The target is the helix-turn-helix conjugative transposon-like domain-containing protein from Paenibacillus sonchi.

Target sequence: METKNDTAAITDREFVELLHAAKQQQPEAILKIIGLFQEDIEAVSQRIRIPREDAVSHIVTELLKTHHE

Starting binder sequence: MYRTLRQFLTRLSKVISGEESEEEFLRFVREAAQRFRGSEVGRLFEQALEELKNAKSSYEEFSIVLKYLAKILSYLISN

Backbone model:
């Protein structure tokens, strides 16, 4: 038993569900969404030698600006 | 849409590594804009494409990709 060798960690349906949870101001959902891209962000950061904390922090900051509590 | 957003990052990684050409990456971005044509996501990919055409370094390209990934995610969360 094996699925296709897709690169996606989750399905599009699951992604939409996370977006819905984030719209309901669930901060855990925002962190999960960021986490879906974190490995890819770190891979690019490593190749161009940018501190990966700065790249991830930038995205977190932008998403939190749109998610007012 | 999730896969397209991941490819926005993974395709850039391939360009930096030399596994993919800049032209192929720009074609991906244009195709993404067309895939989501008629929506804000498509508009954001079109804006990203125009900035990427003028990027002068891999650092600029990454900054542009992060900016538009954040804008797209912000839109999706807000709408």

All structures and effects on binding described here are a prediction model's guesses, presumably sensible ones, and none has been measured.

The first step changes T to K at position 10, in helix 1 of the binder. By the model, the variant is about as likely to bind as the starting design. T10 rests against target D40, and the lysine does the same without forming a salt bridge, despite its opposite charge. A new contact between binder S17 and target R47 brings no evident benefit. The starting design remains the baseline, the design on which the next change is made.

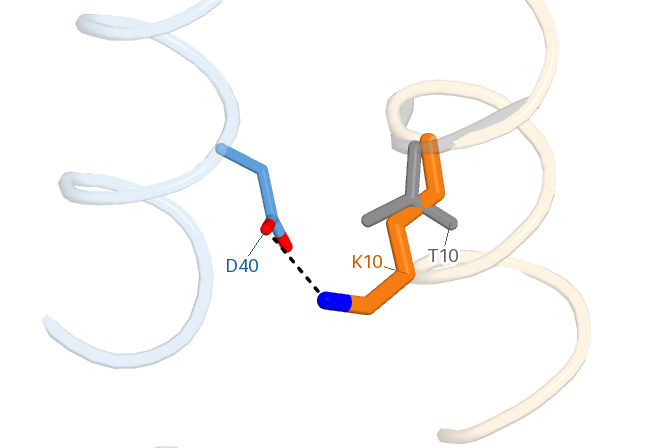
T to K at binder position 10 beside target D40, with the old side chain in gray, the new one in orange and the target in blue. In every panel, a dashed line is a polar contact in that particular model; some don't hold up in repeat predictions, and the text doesn't count them.

Next, R to M at position 6 is combined with L to F at position 76, and the model finds binding less likely. In the baseline, binder R6 lies against target F37 and forms a salt bridge with target D40, while binder L76, in helix 4, touches target L19. The variant cannot be placed on the target with confidence. Methionine has no charge to sustain the salt bridge, and phenylalanine may be too bulky for the leucine's place, so either could be responsible. Both are dropped.

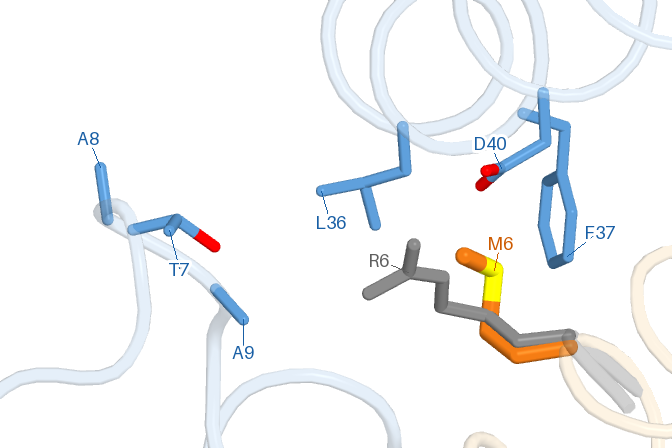
R to M at binder position 6, with target residues including L36, F37 and D40.

Changing Q to P at position 34 makes the design more likely to bind, according to the model. This position lies in a binder loop, where neither residue keeps in contact with the target. Elsewhere, binder M1 gains a backbone hydrogen bond to target D12 and a contact with target F15, and binder Y2 hydrogen-bonds to the backbone of target L36. Some packing is lost, including binder L9 against target I41. Proline restricts the backbone and might adjust how the helices sit, though the contacts do not establish this. P34 joins the baseline.

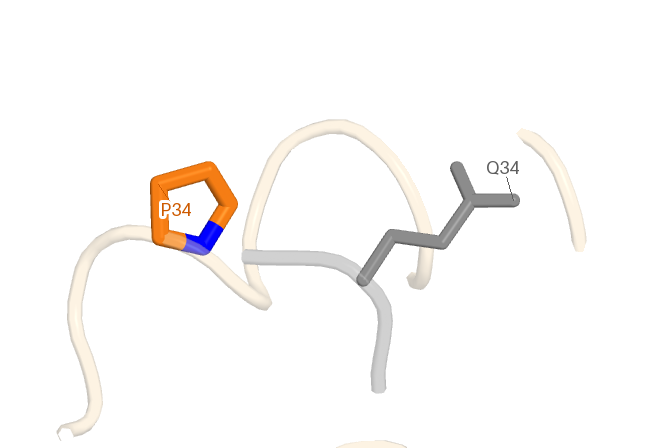
Q to P at binder position 34, with the old binder laid onto the new pose and no target residue near enough to draw.

In helix 4, the next change is F to Y at position 62. The predicted likelihood of binding rises. Binder F62 touches target I41, V44, S45, I48 and I50, whereas the tyrosine lies against V44, R47 and I48. Its hydroxyl may favor a more polar setting near the arginine while the ring keeps some hydrophobic neighbors. Binder S13 loses its hydrogen bond to target R47, but binder R6 gains a salt bridge with target E39, and binder Y59 and L66 reach target I48 and V44, respectively. Y62 is carried forward.

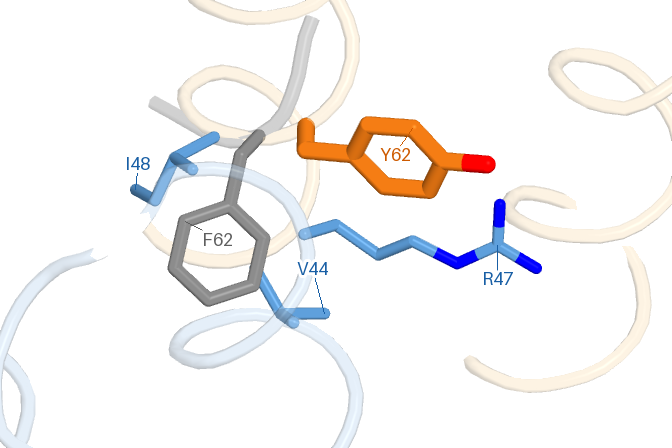
F to Y at binder position 62 among target V44, R47 and I48, with the old binder laid onto the new pose.

T to K at position 10 is now tried on this baseline, and the model sees essentially no difference in the chance of binding. Threonine only grazes target D40 here, and so does lysine. The position seems too peripheral for a longer side chain to add much, and T10 stays.

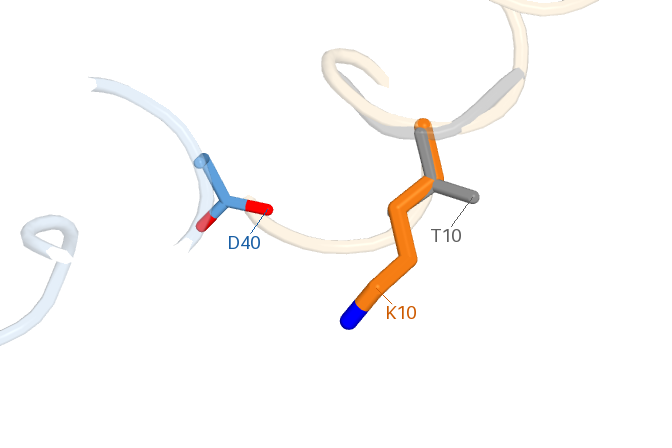
T to K at binder position 10, shown with target D40.

With I to D at position 77, the design is far less likely to bind in the model's estimate. Binder I77, near the end of helix 4, nestles against target A22, K23 and L63. Alanine, leucine and the hydrocarbon stem of lysine offer a largely nonpolar surface, where aspartate would probably shed water with little compensation. That remains an inference, since the variant yields no reliable complex. The baseline keeps I77.

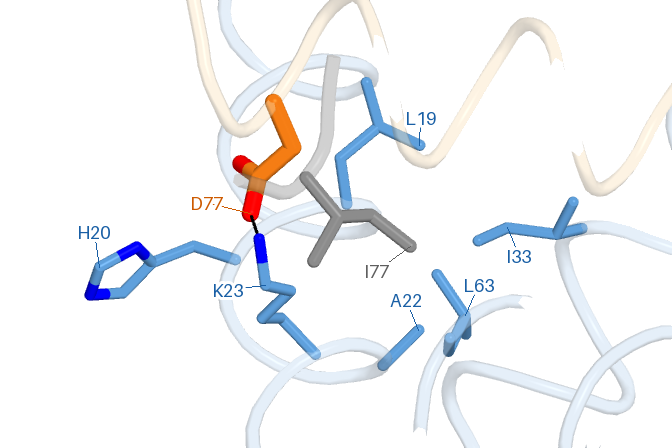
I to D at binder position 77, with target residues including A22, K23 and L63.

The following step pairs L to R at position 5 with Y to F at position 59. Binding becomes much less likely, by the model. Binder L5 sits against the rings of target F15 and F37, and binder Y59 against target I48. After the changes, no dependable binding arrangement emerges. Putting a charge into the aromatic patch looks more disruptive than removing a hydroxyl, but this step alone cannot separate the two. Neither is kept.

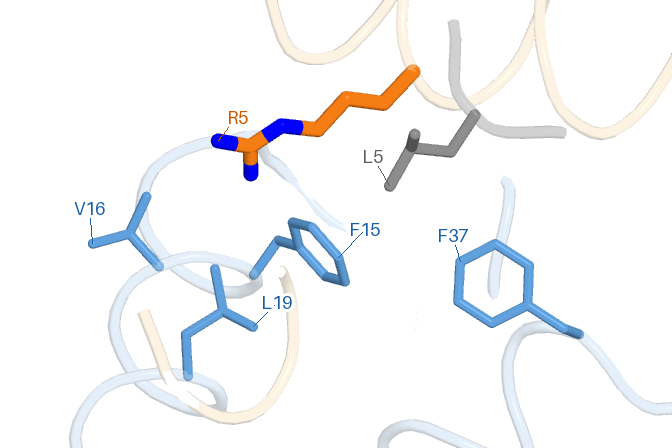
L to R at binder position 5 near target F15, V16, L19 and F37, with the variant laid onto the earlier design's pose.

L to R at position 69 comes together with L to W at position 73, and the model rates the result far less likely to bind. These binder leucines are a turn apart on helix 4, with L69 against target F37 and I41, and L73 against target I33 and F37. The variant's position on the target is uncertain. Arginine would bring charge into this hydrophobic cluster and tryptophan considerable bulk, and either might spoil the fit. Both leucines remain.

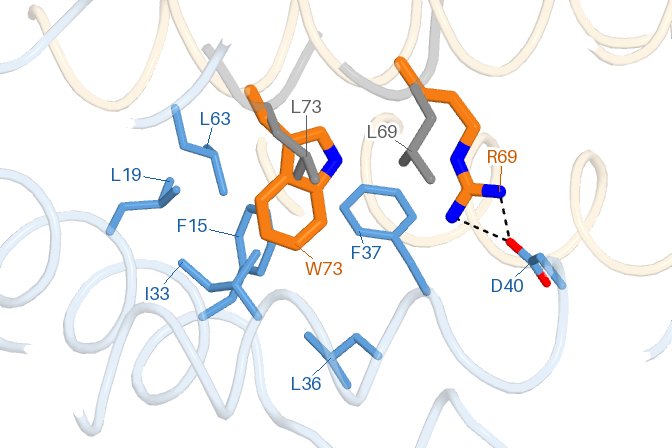
L to R at binder position 69 and L to W at position 73, with target residues including F15, I33, F37 and L63.

Next come F to W at position 28 and A to G at position 70. Together they raise the modelled chance of binding. Position 28, in binder helix 2, has no lasting target contact with either ring. Binder A70 presses on target I59 and E62, which glycine only brushes. Meanwhile binder L66 gains target H58 and I59, and binder K67 meets target E62, although binder L69 loses target I41 and binder I77 loses target L63. Removing a methyl group may let helix 4 settle differently, or tryptophan may alter the binder's own packing. The credit belongs to the pair, and both enter the baseline.

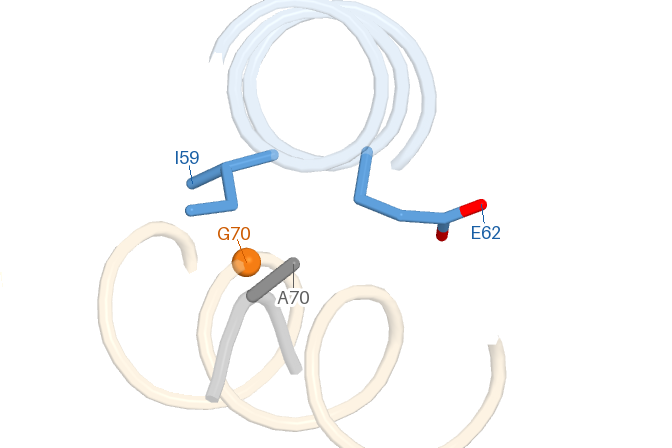
A to G at binder position 70, opposite target I59 and E62.

Changing L to E at position 66 sharply lowers the predicted likelihood of binding. Binder L66 fits among target V44, A55, H58 and I59, while glutamate touches I41 and H58. A carboxylate is probably a poor match for this mostly nonpolar hollow. The disturbance also reaches helix 1, where binder R6 loses its contact with target F37 and its salt bridge with target E39. Binder S13 regains its hydrogen bond to target R47, evidently without making up the loss. The change is discarded.

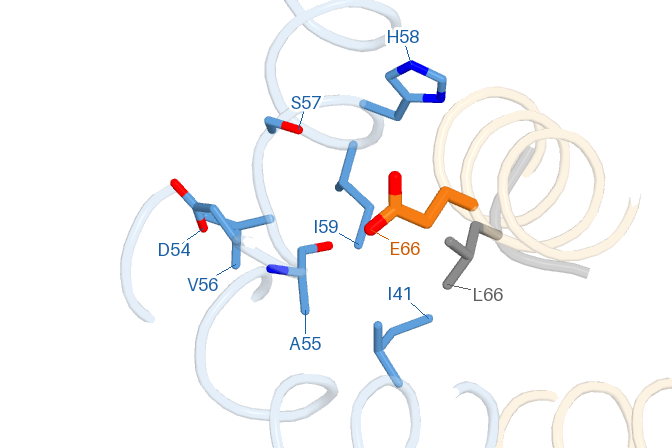
L to E at binder position 66, with target residues including I41, A55, H58 and I59.

T to K at position 10 is then combined with Y to F at position 59, leaving the design about equally likely to bind, by the model. Binder K10 now forms a salt bridge with target D40, which threonine hardly reaches. Binder F59 leans on target I48 just as tyrosine does, so the hydroxyl appears dispensable. This points to arginine at position 5 as the likelier cause of the earlier drop with F59. The baseline is unchanged.

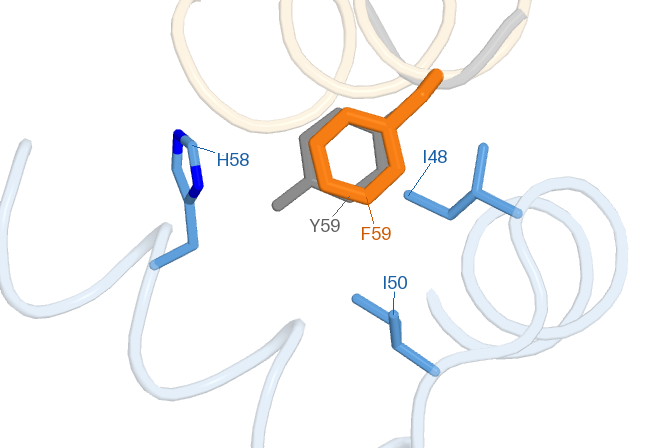
Y to F at binder position 59, with target I48, I50 and H58.

On its own in the same baseline, T to K at position 10 leaves the computed chance of binding level. A glancing contact with target D40 again becomes a salt bridge. Exposed charge pairs often yield little, because water already solvates both partners and lysine gives up flexibility to pair. That may be why the change is neutral with or without the bridge. T10 is retained.

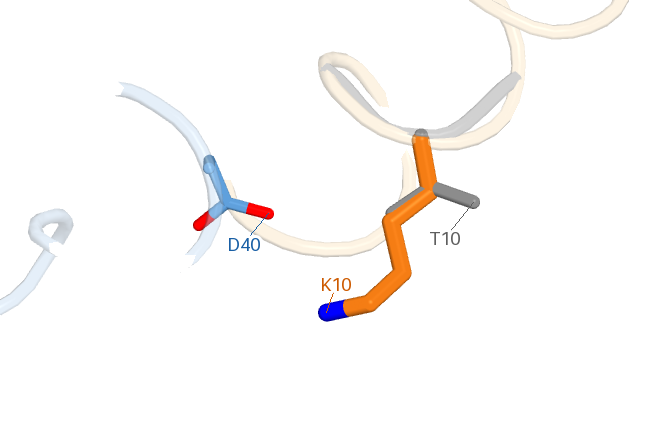
Target D40 next to the T to K change at binder position 10.

The next step makes two changes, L to I at position 5 and L to Q at position 69. The model judges binding far less likely. Both binder leucines touch target F37, with L5 also against target F15 and L69 against target I59, and the variant has no trustworthy placement. Isoleucine remains hydrophobic but branches closer to the backbone, while glutamine introduces a polar amide. Altered shape, added polarity or both may upset the packing around target F37. Neither change is adopted.

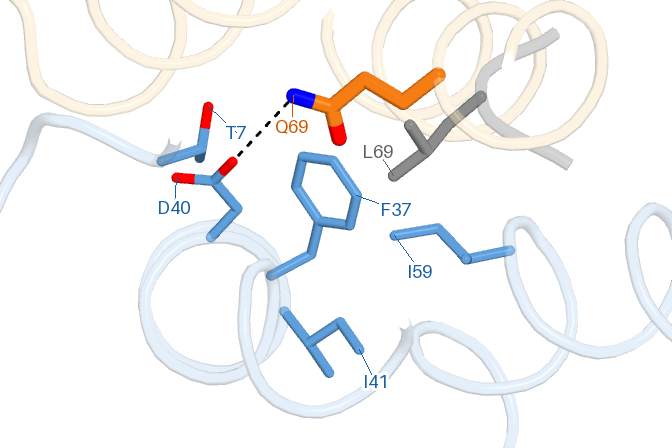
L to Q at binder position 69, with target residues including F37, I41 and I59.

Y to F at position 62 restores the starting residue and makes the design much less likely to bind in the prediction. The ring leaves target R47 and returns to target I41, S45 and I50, still touching V44 and I48. Binder S13 recovers its hydrogen bond to target R47, but binder Y59, L66 and L69 lose target I48, V44 and I59, respectively. Taken with the forward change, this suggests that the hydroxyl favors a ring position that lets the rest of helix 4 pack well. Y62 stays.

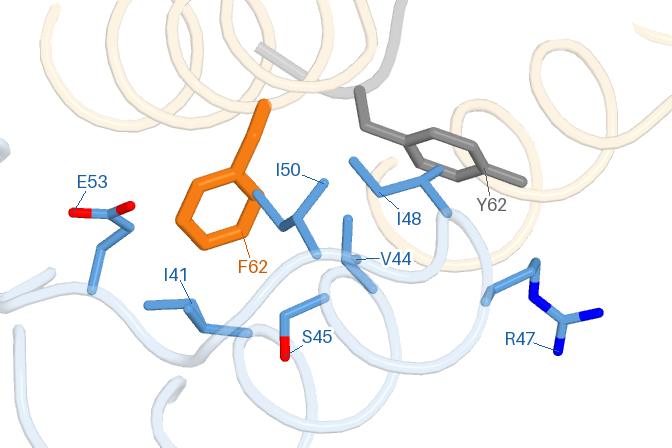
Y to F at binder position 62, with target residues including V44, S45, R47, I48 and I50.

After S to A at position 74, the model considers binding about as likely as before. Binder S74 touches target L63 and hydrogen-bonds to target T66. Alanine keeps the L63 contact and gives up the bond, which apparently contributes little, or is offset by alanine's preference for helices. The baseline keeps serine.

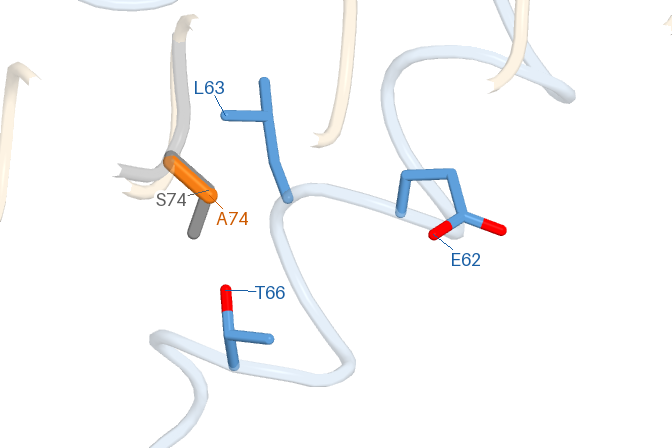
S to A at binder position 74, near target E62, L63 and T66.

L to Y at position 66 gives a design that is far less likely to bind, by the model. Like leucine, tyrosine touches target A55 and H58, but it trades target V44 and I59 for I41 and I50 and hydrogen-bonds to target S45. Nearby, binder Y59, Y62 and V65 lose target I48, R47 and V44, respectively. New polar contacts, including a salt bridge from binder E19 to target R47, do not rescue it. Since glutamate also fares badly here, the site seems to prefer a nonpolar side chain of moderate size. L66 remains.

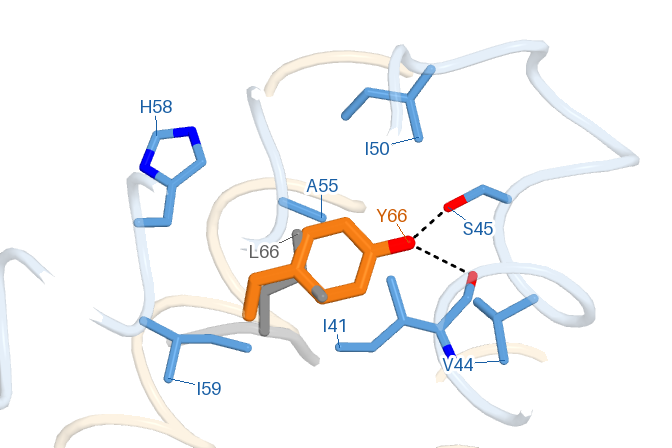
L to Y at binder position 66, with target residues including V44, S45, A55, H58 and I59.

Changing K to P at position 67 reduces the predicted chance of binding. Binder K67 lies along target E62, whereas proline only skims target H58 and E62. Binder L66 exchanges target H58 for I41, and binder Y62 and L69 lose target V44 and I59, respectively. Proline cannot donate a backbone hydrogen bond, so it probably distorts helix 4, a cost it need not carry in the loop at position 34. K67 is kept.

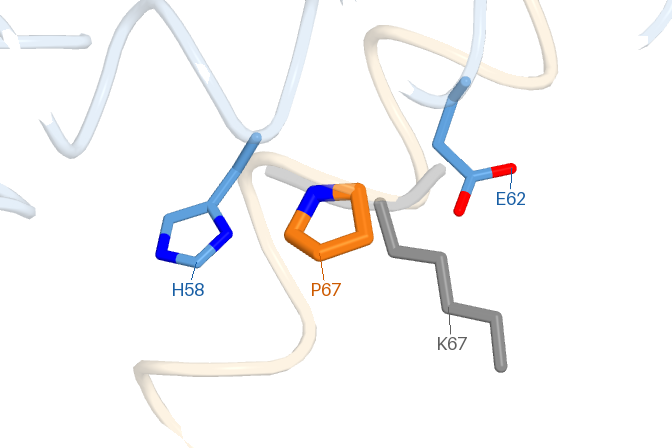
K to P at binder position 67, beside target H58 and E62.

L to Y at position 69 is tried alongside L to M at position 73, and by the model the design is far less likely to bind. In the baseline, both binder leucines touch target F37, with L69 also meeting target I59 and L73 meeting target I33. No convincing complex is predicted for the variant. Tyrosine may crowd the cluster, and flexible methionine may fill its place less snugly than leucine. Every replacement at these two positions comes paired with another change, so their separate costs are unknown. The baseline holds on to both leucines.

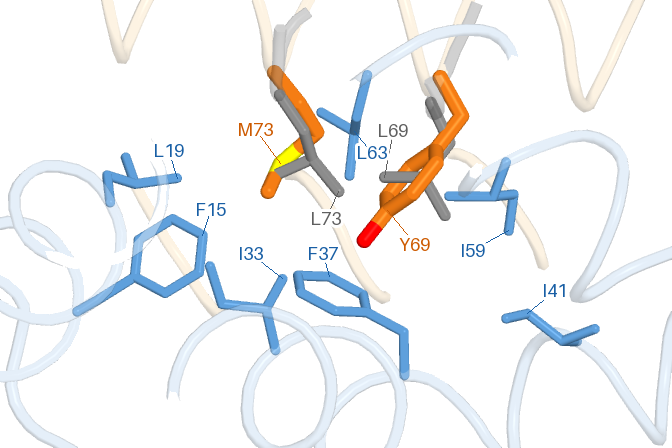
L to Y at binder position 69 and L to M at position 73, with target residues including I33, F37, I59 and L63.

S to I at position 13 is paired with S to M at position 63, and the model finds the design more likely to bind. Both binder serines make only marginal contact. Binder I13 now rests on target V44, and binder M63 spans target I48 and H58. Farther along helix 4, binder L73 and I77 both gain contact with target L63. The larger nonpolar side chains plausibly fill space that the serines leave open, although neither is tested alone. Both are carried forward.

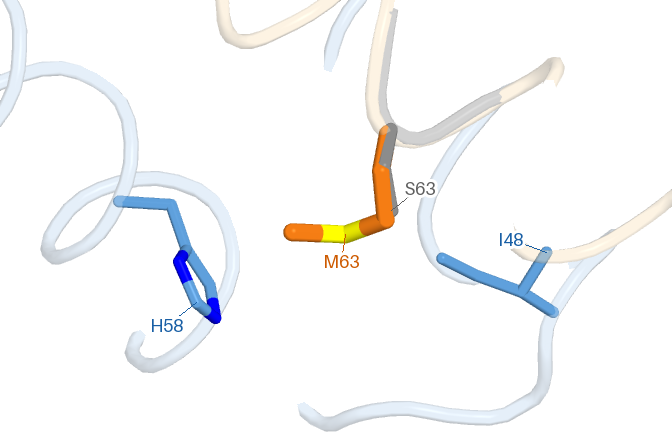
S to M at binder position 63, with target I48 and H58.

This last baseline is the best design overall. It carries I13, W28, P34, Y62, M63 and G70 in place of the starting residues. The model places it on the target with confidence and rates it far more likely to bind than the starting design.

Final binder sequence: MYRTLRQFLTRLIKVISGEESEEEFLRWVREAAPRFRGSEVGRLFEQALEELKNAKSSYEEYMIVLKYLGKILSYLISN

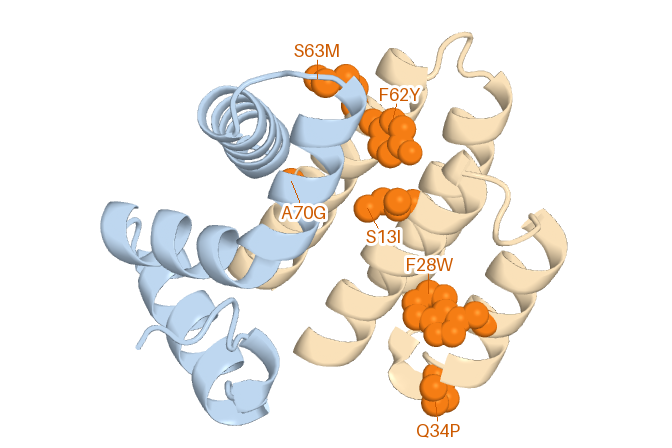
The whole final complex, with the target in pale blue, the binder in pale orange and the side chains that differ from the start as orange spheres.

Against this target, the predictions favor a broad nonpolar face built from binder helices 1 and 4. Binder Y2, L5, L9, L69 and L73 gather around target F37, binder L66 sits among target V44, A55 and I59, and binder I77 covers target A22, K23 and L63. Leucine is the best-rated residue tried at positions 5, 66, 69 and 73, though only position 66 is tested alone. At position 62 the model prefers tyrosine to phenylalanine, and in the final complex it lies against target V44 and I48 and hydrogen-bonds to target R47. Nonpolar side chains at positions 13 and 63 are favored as a pair, as are W28 with G70, and proline is favored in the loop at position 34 for reasons the contacts leave open.

Among the polar contacts, binder R6 seems worth keeping opposite target E39 and D40, while a salt bridge from position 10 or a hydrogen bond from position 74 to target T66 makes little predicted difference. The predictions argue against acidic residues at positions 66 and 77, tyrosine at 66 and proline within helix 4 at 67. On the evidence of paired changes, they also argue against adding charge, polarity or bulk to the binder leucines around target F37.